# Shaping a minibinder against a Hymenobacter amidase

The target was an N-acetylmuramoyl-L-alanine amidase from Hymenobacter, a member of an enzyme family that cleaves bacterial cell wall peptidoglycan.

Target sequence: MRKLRRIIVHFTGAAATQSVPSILNYWKTAHPTWKGRPGYHVIVEPNGTAHRLQPDADYTNGVAGFNLTALHVCFIGNGAMTQAQAATIIKRIHHWLKLYGPLDVCGHRDLSPDRNGDGIITPNEWVKACPGFDVRPWWAGVLAGEKNCKA

Starting binder, 93 residues: SKEDKKELKELKKKRKELKKAFKEYKKNKKKLSKKEKKKQLLALKEQFIKLNERVFKALKRIKDKKLRKKFKNVSKKAEEYLEELDEEIYEVQ

This is the structural model for those sequences.
């Protein structure tokens, strides 16, 4: 088993209606050097249906330079998760933490040098940055909600 | 700004230097032990990651759309090398 450090959350950045086969075909044409390796371990449809694309023991090409130590989960969309997608991803993250112990749960954009928040990124650039929201405070809120009764 | 255009030039130069170093690794890797391969690949990977961090730091300051696109292209090319490096590291292990 490879040494894991992170669980990374993504969106596809494409229409919520995009199918899993269409995404797989996109990787073949856009990333021929991947030689069939998918970008993520799990993809989640707007209705919450999860598709397993790669065993946990093998890496995927979700974030260049961080992939050998990461598990990747992605929702299909270019905006906010549906409620069903959020539920499925929360369950997936808990499952991985149970299997592999404490891992850094973060988003694709958390691995950029500007994550510390004092820099000025235009709203359009930030909104488009995968996965379209800040995963760390979101996950902290999920954990707090489970412990402290929701507002 | 002049400072941002200078940084872009420095980043392109560094990317080219790292590309050359990776090309030399690929030419000579059959002569290297598994330990030496891993050491060289991890060093290259670390330098490409630092290059990408410099790009993202610059993008925090830059508002000009054309200049931002040039910085993003430096990052895109560096990430292609990082994917190749991960493949090489995985195969060495």
């Amino acid at each position: 088993m490879r040494k894991l450090r992170r669980i990374i959350v993504h969106f596809t950045g494409a229409a919520a209606t995009q199918s899993v086969p269409s995404i797989l075909n996109y990787w073949k044409t856009a990333h021929p050097t991947w030689k069939g390796r998918p970008g993520y371990h799990v993809i989640v449809e707007p209705n919450g249906t999860a598709h397993r694309l790669q065993p946990d023991a093998d890496y995927t090409n979700g974030v260049a330079g961080f992939n050998l130590t990461a598990l990747h989960v992605c929702f299909i969309g270019n905006g906010a998760m549906t409620q069903a997608q959020a539920a499925t991803i929360i369950k997936r993250i808990h499952h991985w933490l149970k299997l592999y112990g404490p891992l850094d749960v973060c988003g694709h954009r958390d691995l950029s040098p500007d994550r510390n928040g004092d820099g000025i990124i235009t709203p359009n650039e930030w909104v488009k940055a995968c996965p379209g929201f800040d995963v760390r405070p979101w996950w902290a809120g999920v954990l707090a909600g489970e412990k402290n009764c929701k507002a | 700004s002049k400072e941002d255009k200078k940084e872009l030039k420095e980043l392109k130069k560094k990317r080219k230097e790292l590309k050359k170093a990776f090309k030399e690794y690929k030419k000579n890797k059959k002569k290297l032990s598994k330990k030496e391969k891993k050491k060289q690949l991890l060093a290259l990977k670390e330098q490409f990651i630092k290059l990408n961090e410099r790009v993202f730091k610059a993008l925090k300051r830059i508002k000009d759309k054309k200049l931002r696109k040039k910085f993003k292209n430096v990052s895109k090319k560096a990430e292609e090398y990082l994917e190749e490096l991960d493949e090489e590291i995985y195969e060495v292990q």

The site consisted mostly of loops. It included the target's V63 to L68 stretch, a patch around W34, K35 and Y59, and a region running from L111 to R115, plus E125. The binder met it with its second and third helices.

All structures and outcomes here come from computational prediction, with nothing measured in the lab. Each trial was compared with the parent sequence, meaning the best design up to that point.

## Across the target's loops

The first trial combined I49T and D86Y, and predicted binding dropped sharply. The binder's I49, on helix 2, had grazed the target's G65, while D86, on helix 3, had rested against the target's L68. The variant could not be placed with confidence, so neither change could be blamed alone.

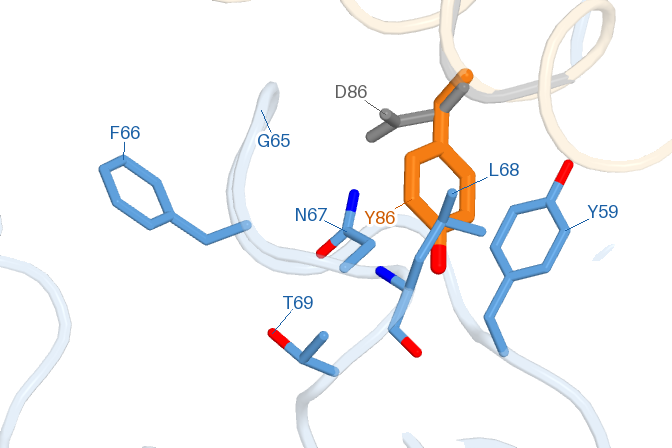
D86Y overlaid on the parent's pose near target G65 to L68, with the old side chain gray, the new one orange and target residues blue. The close-ups each come from a single predicted structure, whose polar contacts are dashed; the text follows the consensus of the predictions, so the two can differ.

The F56K variant showed greatly reduced binding in the model. On helix 2, F56 had lain against the target's S112 and P113, and with lysine no reliable pose emerged. Aromatic rings sit well against proline, and a flexible, charged side chain was probably a poor substitute.

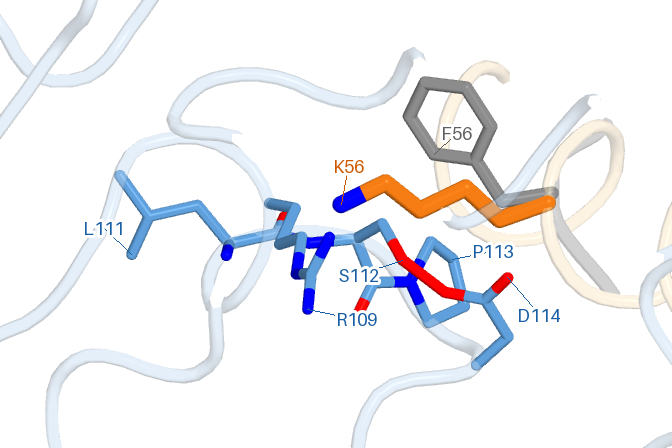
F56K overlaid on the parent's pose, beside target L111 to D114.

Predicted affinity for E79Y went down. Tyrosine touched the target's A64 just as glutamate had, but the binder shifted: its D86 gained contact with target G65, and its F56 lost target S112. The ring seemed to add bulk to helix 3 without finding a new partner.

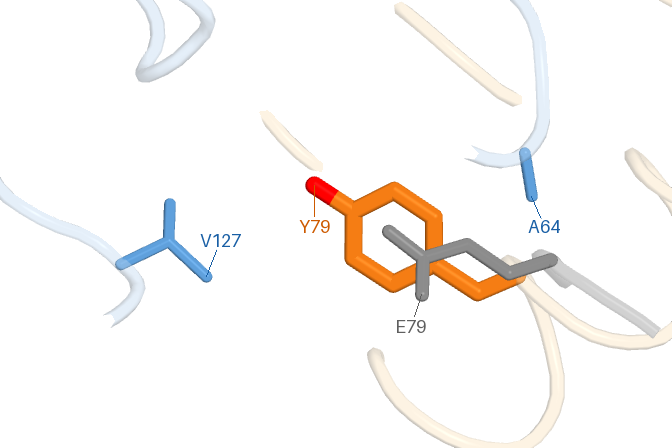
E79Y with target A64 and V127.

## Helix 3, from target W34 to L68

With E83D, modelled binding rose. The shorter acid kept the hydrogen bond to the target's W34, though it no longer packed against W34 or A64. Elsewhere, the binder's Y90 settled against target D58, and F56 traded target S112 for K128. Aspartate may have made the same bond with less flexibility to give up. E83D entered the parent sequence.

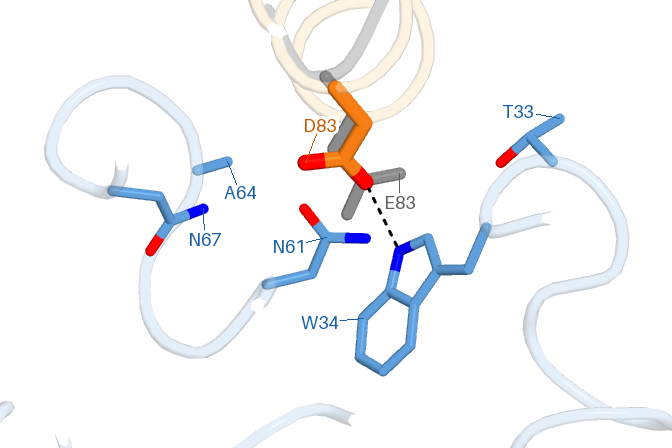
E83D with target T33, W34 and A64.

The D86E variant showed improved predicted binding. Aspartate had only leaned on the target's L68. Glutamate hydrogen-bonded to the backbone of target G65, F66 and N67, made a further bond to N67, and nestled against G65, N67 and L68. The extra methylene apparently brought the carboxylate within reach of the loop, whose backbone NH groups would be natural partners. The binder's I49 also gained target F66, while the recent contacts with K128 and D58 loosened. D86E was carried forward.

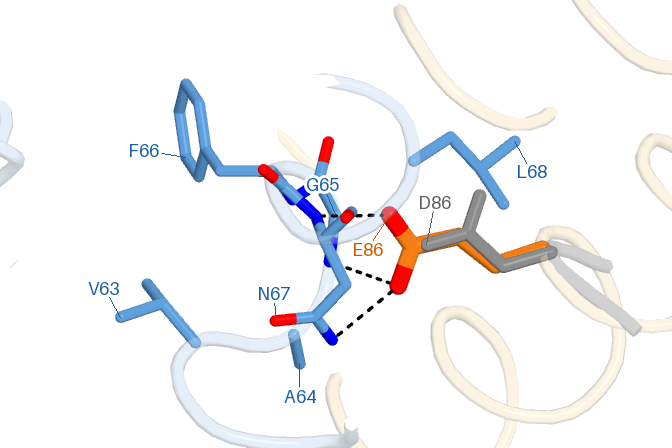
D86E beside the target's V63 to L68 loop.

## Charges around the site

Computed affinity for R68E stayed about the same. The binder's R68, on helix 3, had formed a salt bridge with the target's E125, and the change put two acids close together. That even a charge reversal was tolerated suggested the bridge contributed little. The parent kept arginine.

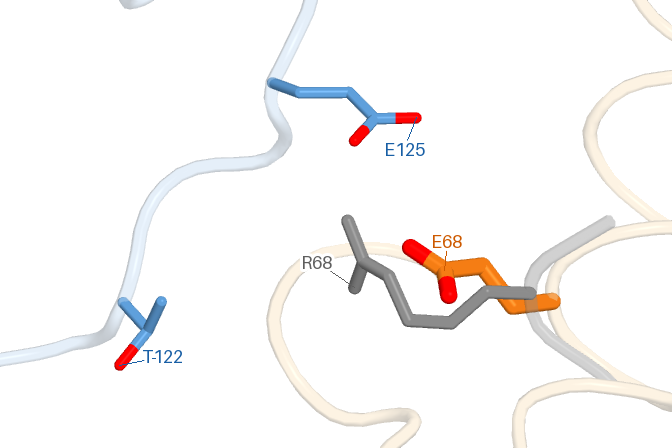
R68E near target T122 and E125.

Given E79D and E87H together, predicted binding increased. The binder's D79 stayed against the target's A64 and gained a salt bridge to R115. H87 still touched the target's K35 but lacked glutamate's salt bridge to it. As the pose shifted, the binder's F56 regained target S112, R68 paired with target D114, and D83 came against target T33. The R115 bridge was a plausible contributor, but the two changes were not tested apart. Both joined the parent sequence.

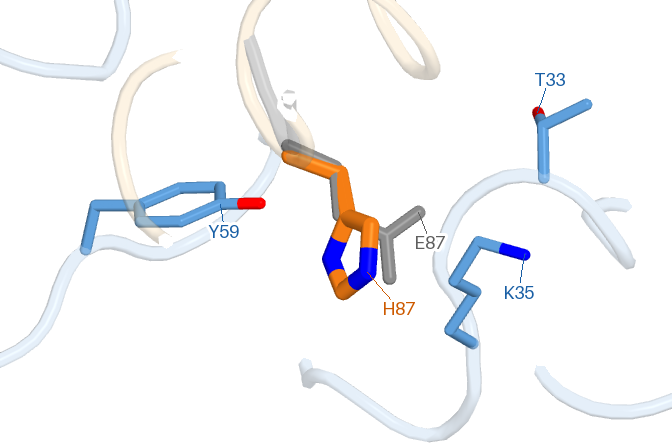
E87H with target T33, K35 and Y59.

## Helix 2 and the surface around target A64

The I49Y variant bound far less well in the prediction. Isoleucine had fitted against the target's G65 and F66. Tyrosine kept F66, reached L111, S112, P113 and V127, and hydrogen-bonded to the L111 backbone, but the binder now sat in a different pose. The ring was probably too large for the original arrangement, and its new contacts did not compensate.

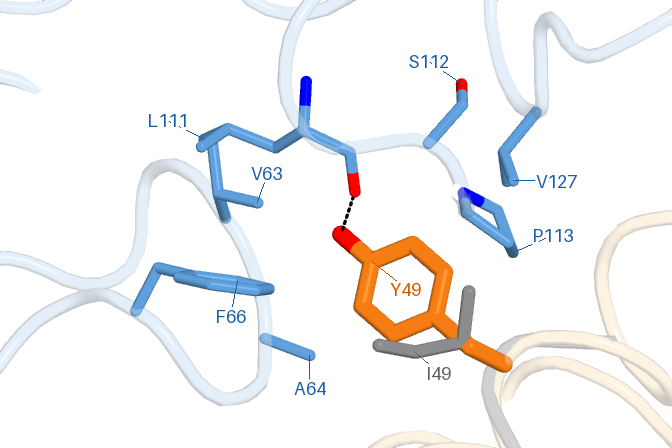
I49Y near target F66, L111 and P113, with the parent binder overlaid on the new pose.

Predicted affinity for the F56M and D79F pair fell steeply. Methionine only brushed the target's P113, where the ring had covered S112 and P113. F79 kept target A64 but could not bridge to R115. In the shifted pose, the binder's K45 met target G65, while I49 lost target F66 and R68 lost target D114. Either change could have driven the decline.

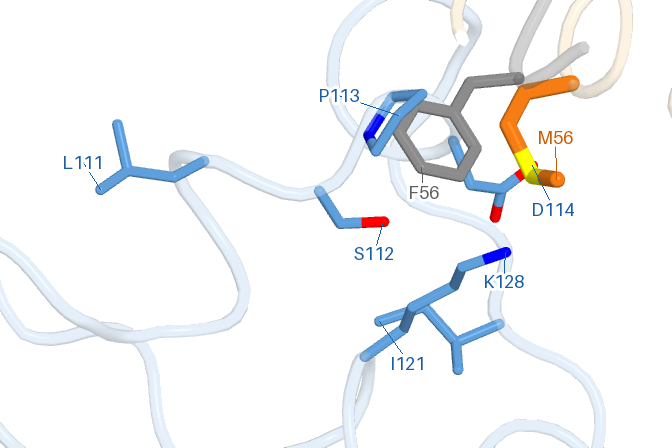
F56M beside target S112, P113 and D114.

With D79L alone, modelled binding dropped. Leucine also kept the target's A64 and gave up the R115 bridge. The binder shifted, its K45 bonding to the target's G65 backbone while F56 lost target S112 and R68 lost target D114. This suggested that the short acid helped position the binder in a way hydrophobic contact could not.

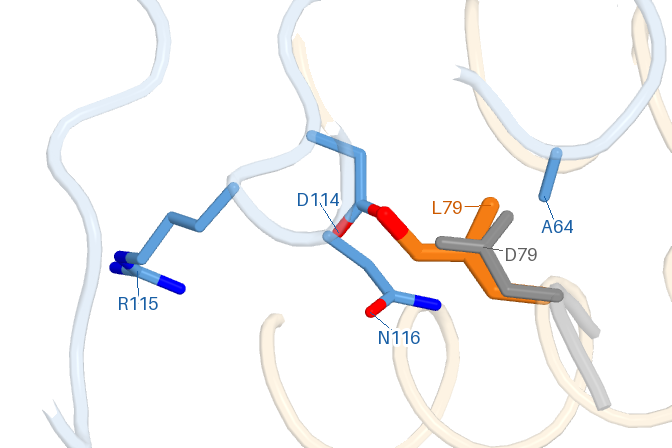
D79L with target A64, D114 and R115.

## Along the target's G65 loop

The variant carrying I49M and E86I showed much weaker predicted binding, with no dependable pose. Isoleucine's side chain could not make the hydrogen bonds that E86 had formed with the target loop, and methionine altered the shape facing target G65 and F66. Their separate effects were unresolved.

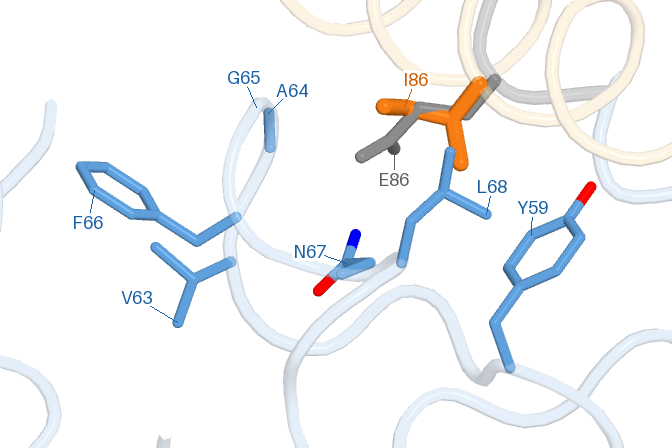
E86I beside target G65, F66, N67 and L68.

Expected affinity for I49S went down. The small, polar serine made no lasting contact with the target, leaving G65 and F66 without their isoleucine partner, although the binder's K45 now touched G65 and bonded to its backbone. Taken with I49Y, this pointed to a preference for a medium-sized hydrophobic side chain.

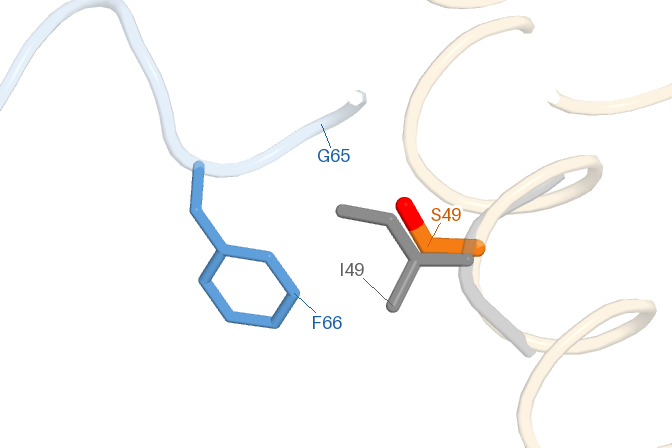
I49S with target G65 and F66.

Given D79Q and L82Q, computed binding fell a long way, and the model found no convincing placement. The binder's D79 had bridged to the target's R115, and L82, on helix 3, had covered target A64 and G65. The pair removed both a charge and a nonpolar surface, and either loss may have mattered.

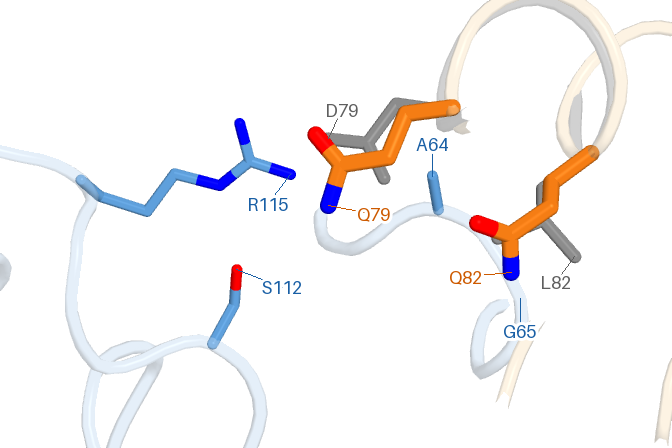
D79Q and L82Q overlaid on the parent's pose, near target A64, G65 and R115.

The E86G variant showed severely reduced predicted binding, and its pose was uncertain. Glycine had no side chain to bond with the target's G65 to N67 backbone or to lie against L68, and it may also have destabilized the helix. Alongside D86E, this supported a role for glutamate as an anchor.

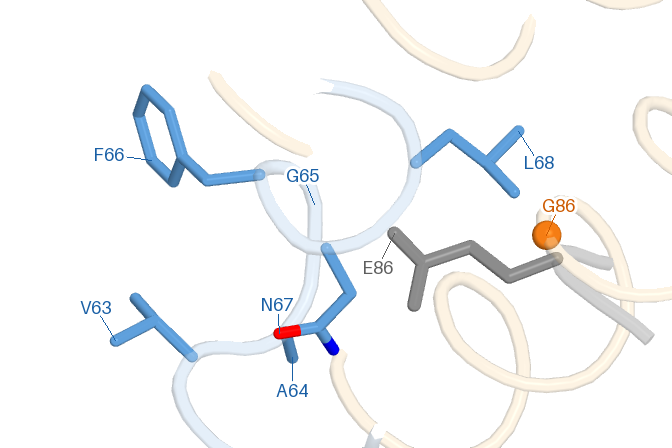
E86G beside the target's V63 to L68 loop.

## The edge near target D114

Predicted affinity for R68G was essentially unchanged. The binder's salt bridge to target D114 disappeared, glycine made no consistent contact, and the pose shifted. As with R68E, the arginine appeared dispensable, and the parent sequence stayed as it was.

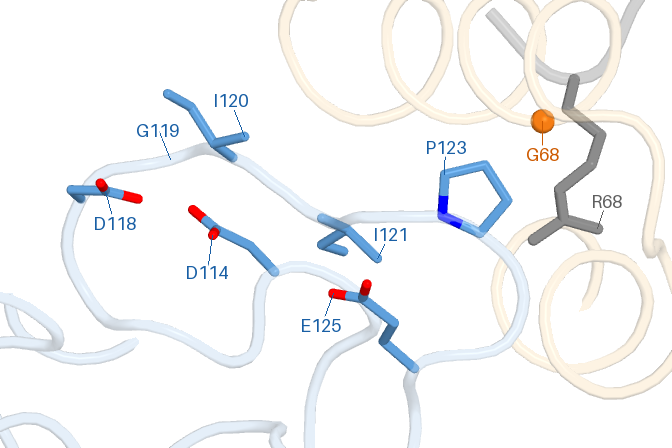
R68G with target D114 and E125.

## What this target wants

The best design carried E79D, E83D, D86E and E87H. It had a confidently modelled interface and was predicted to bind far better than the starting binder.

Final sequence: SKEDKKELKELKKKRKELKKAFKEYKKNKKKLSKKEKKKQLLALKEQFIKLNERVFKALKRIKDKKLRKKFKNVSKKADEYLDELEHEIYEVQ

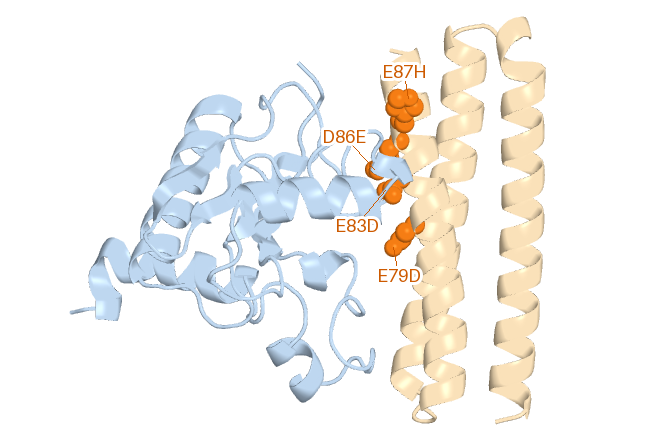
The final complex, with the target pale blue, the binder pale orange and the changed side chains as orange spheres.

The predictions favored acids of the right length along binder helix 3: glutamate at 86 to reach the target's G65 to N67 backbone, aspartate at 83 to bond with target T33 and W34, and aspartate at 79 to pair with target R115. On helix 2, they favored isoleucine at 49 against target G65 and F66, and phenylalanine at 56 against target S112 and P113.

The binder's L82, H87, I89 and Y90 lined the interface too, but none was changed alone, so their requirements remained open. Position 68 tolerated both charge reversal and loss of its side chain.

The predictions argued against tyrosine or serine at binder position 49, lysine at 56, tyrosine or leucine at 79, and a shorter or missing side chain at 86. Overall, they favored keeping the hydrophobic contacts intact and tuning the reach of the acids beside them.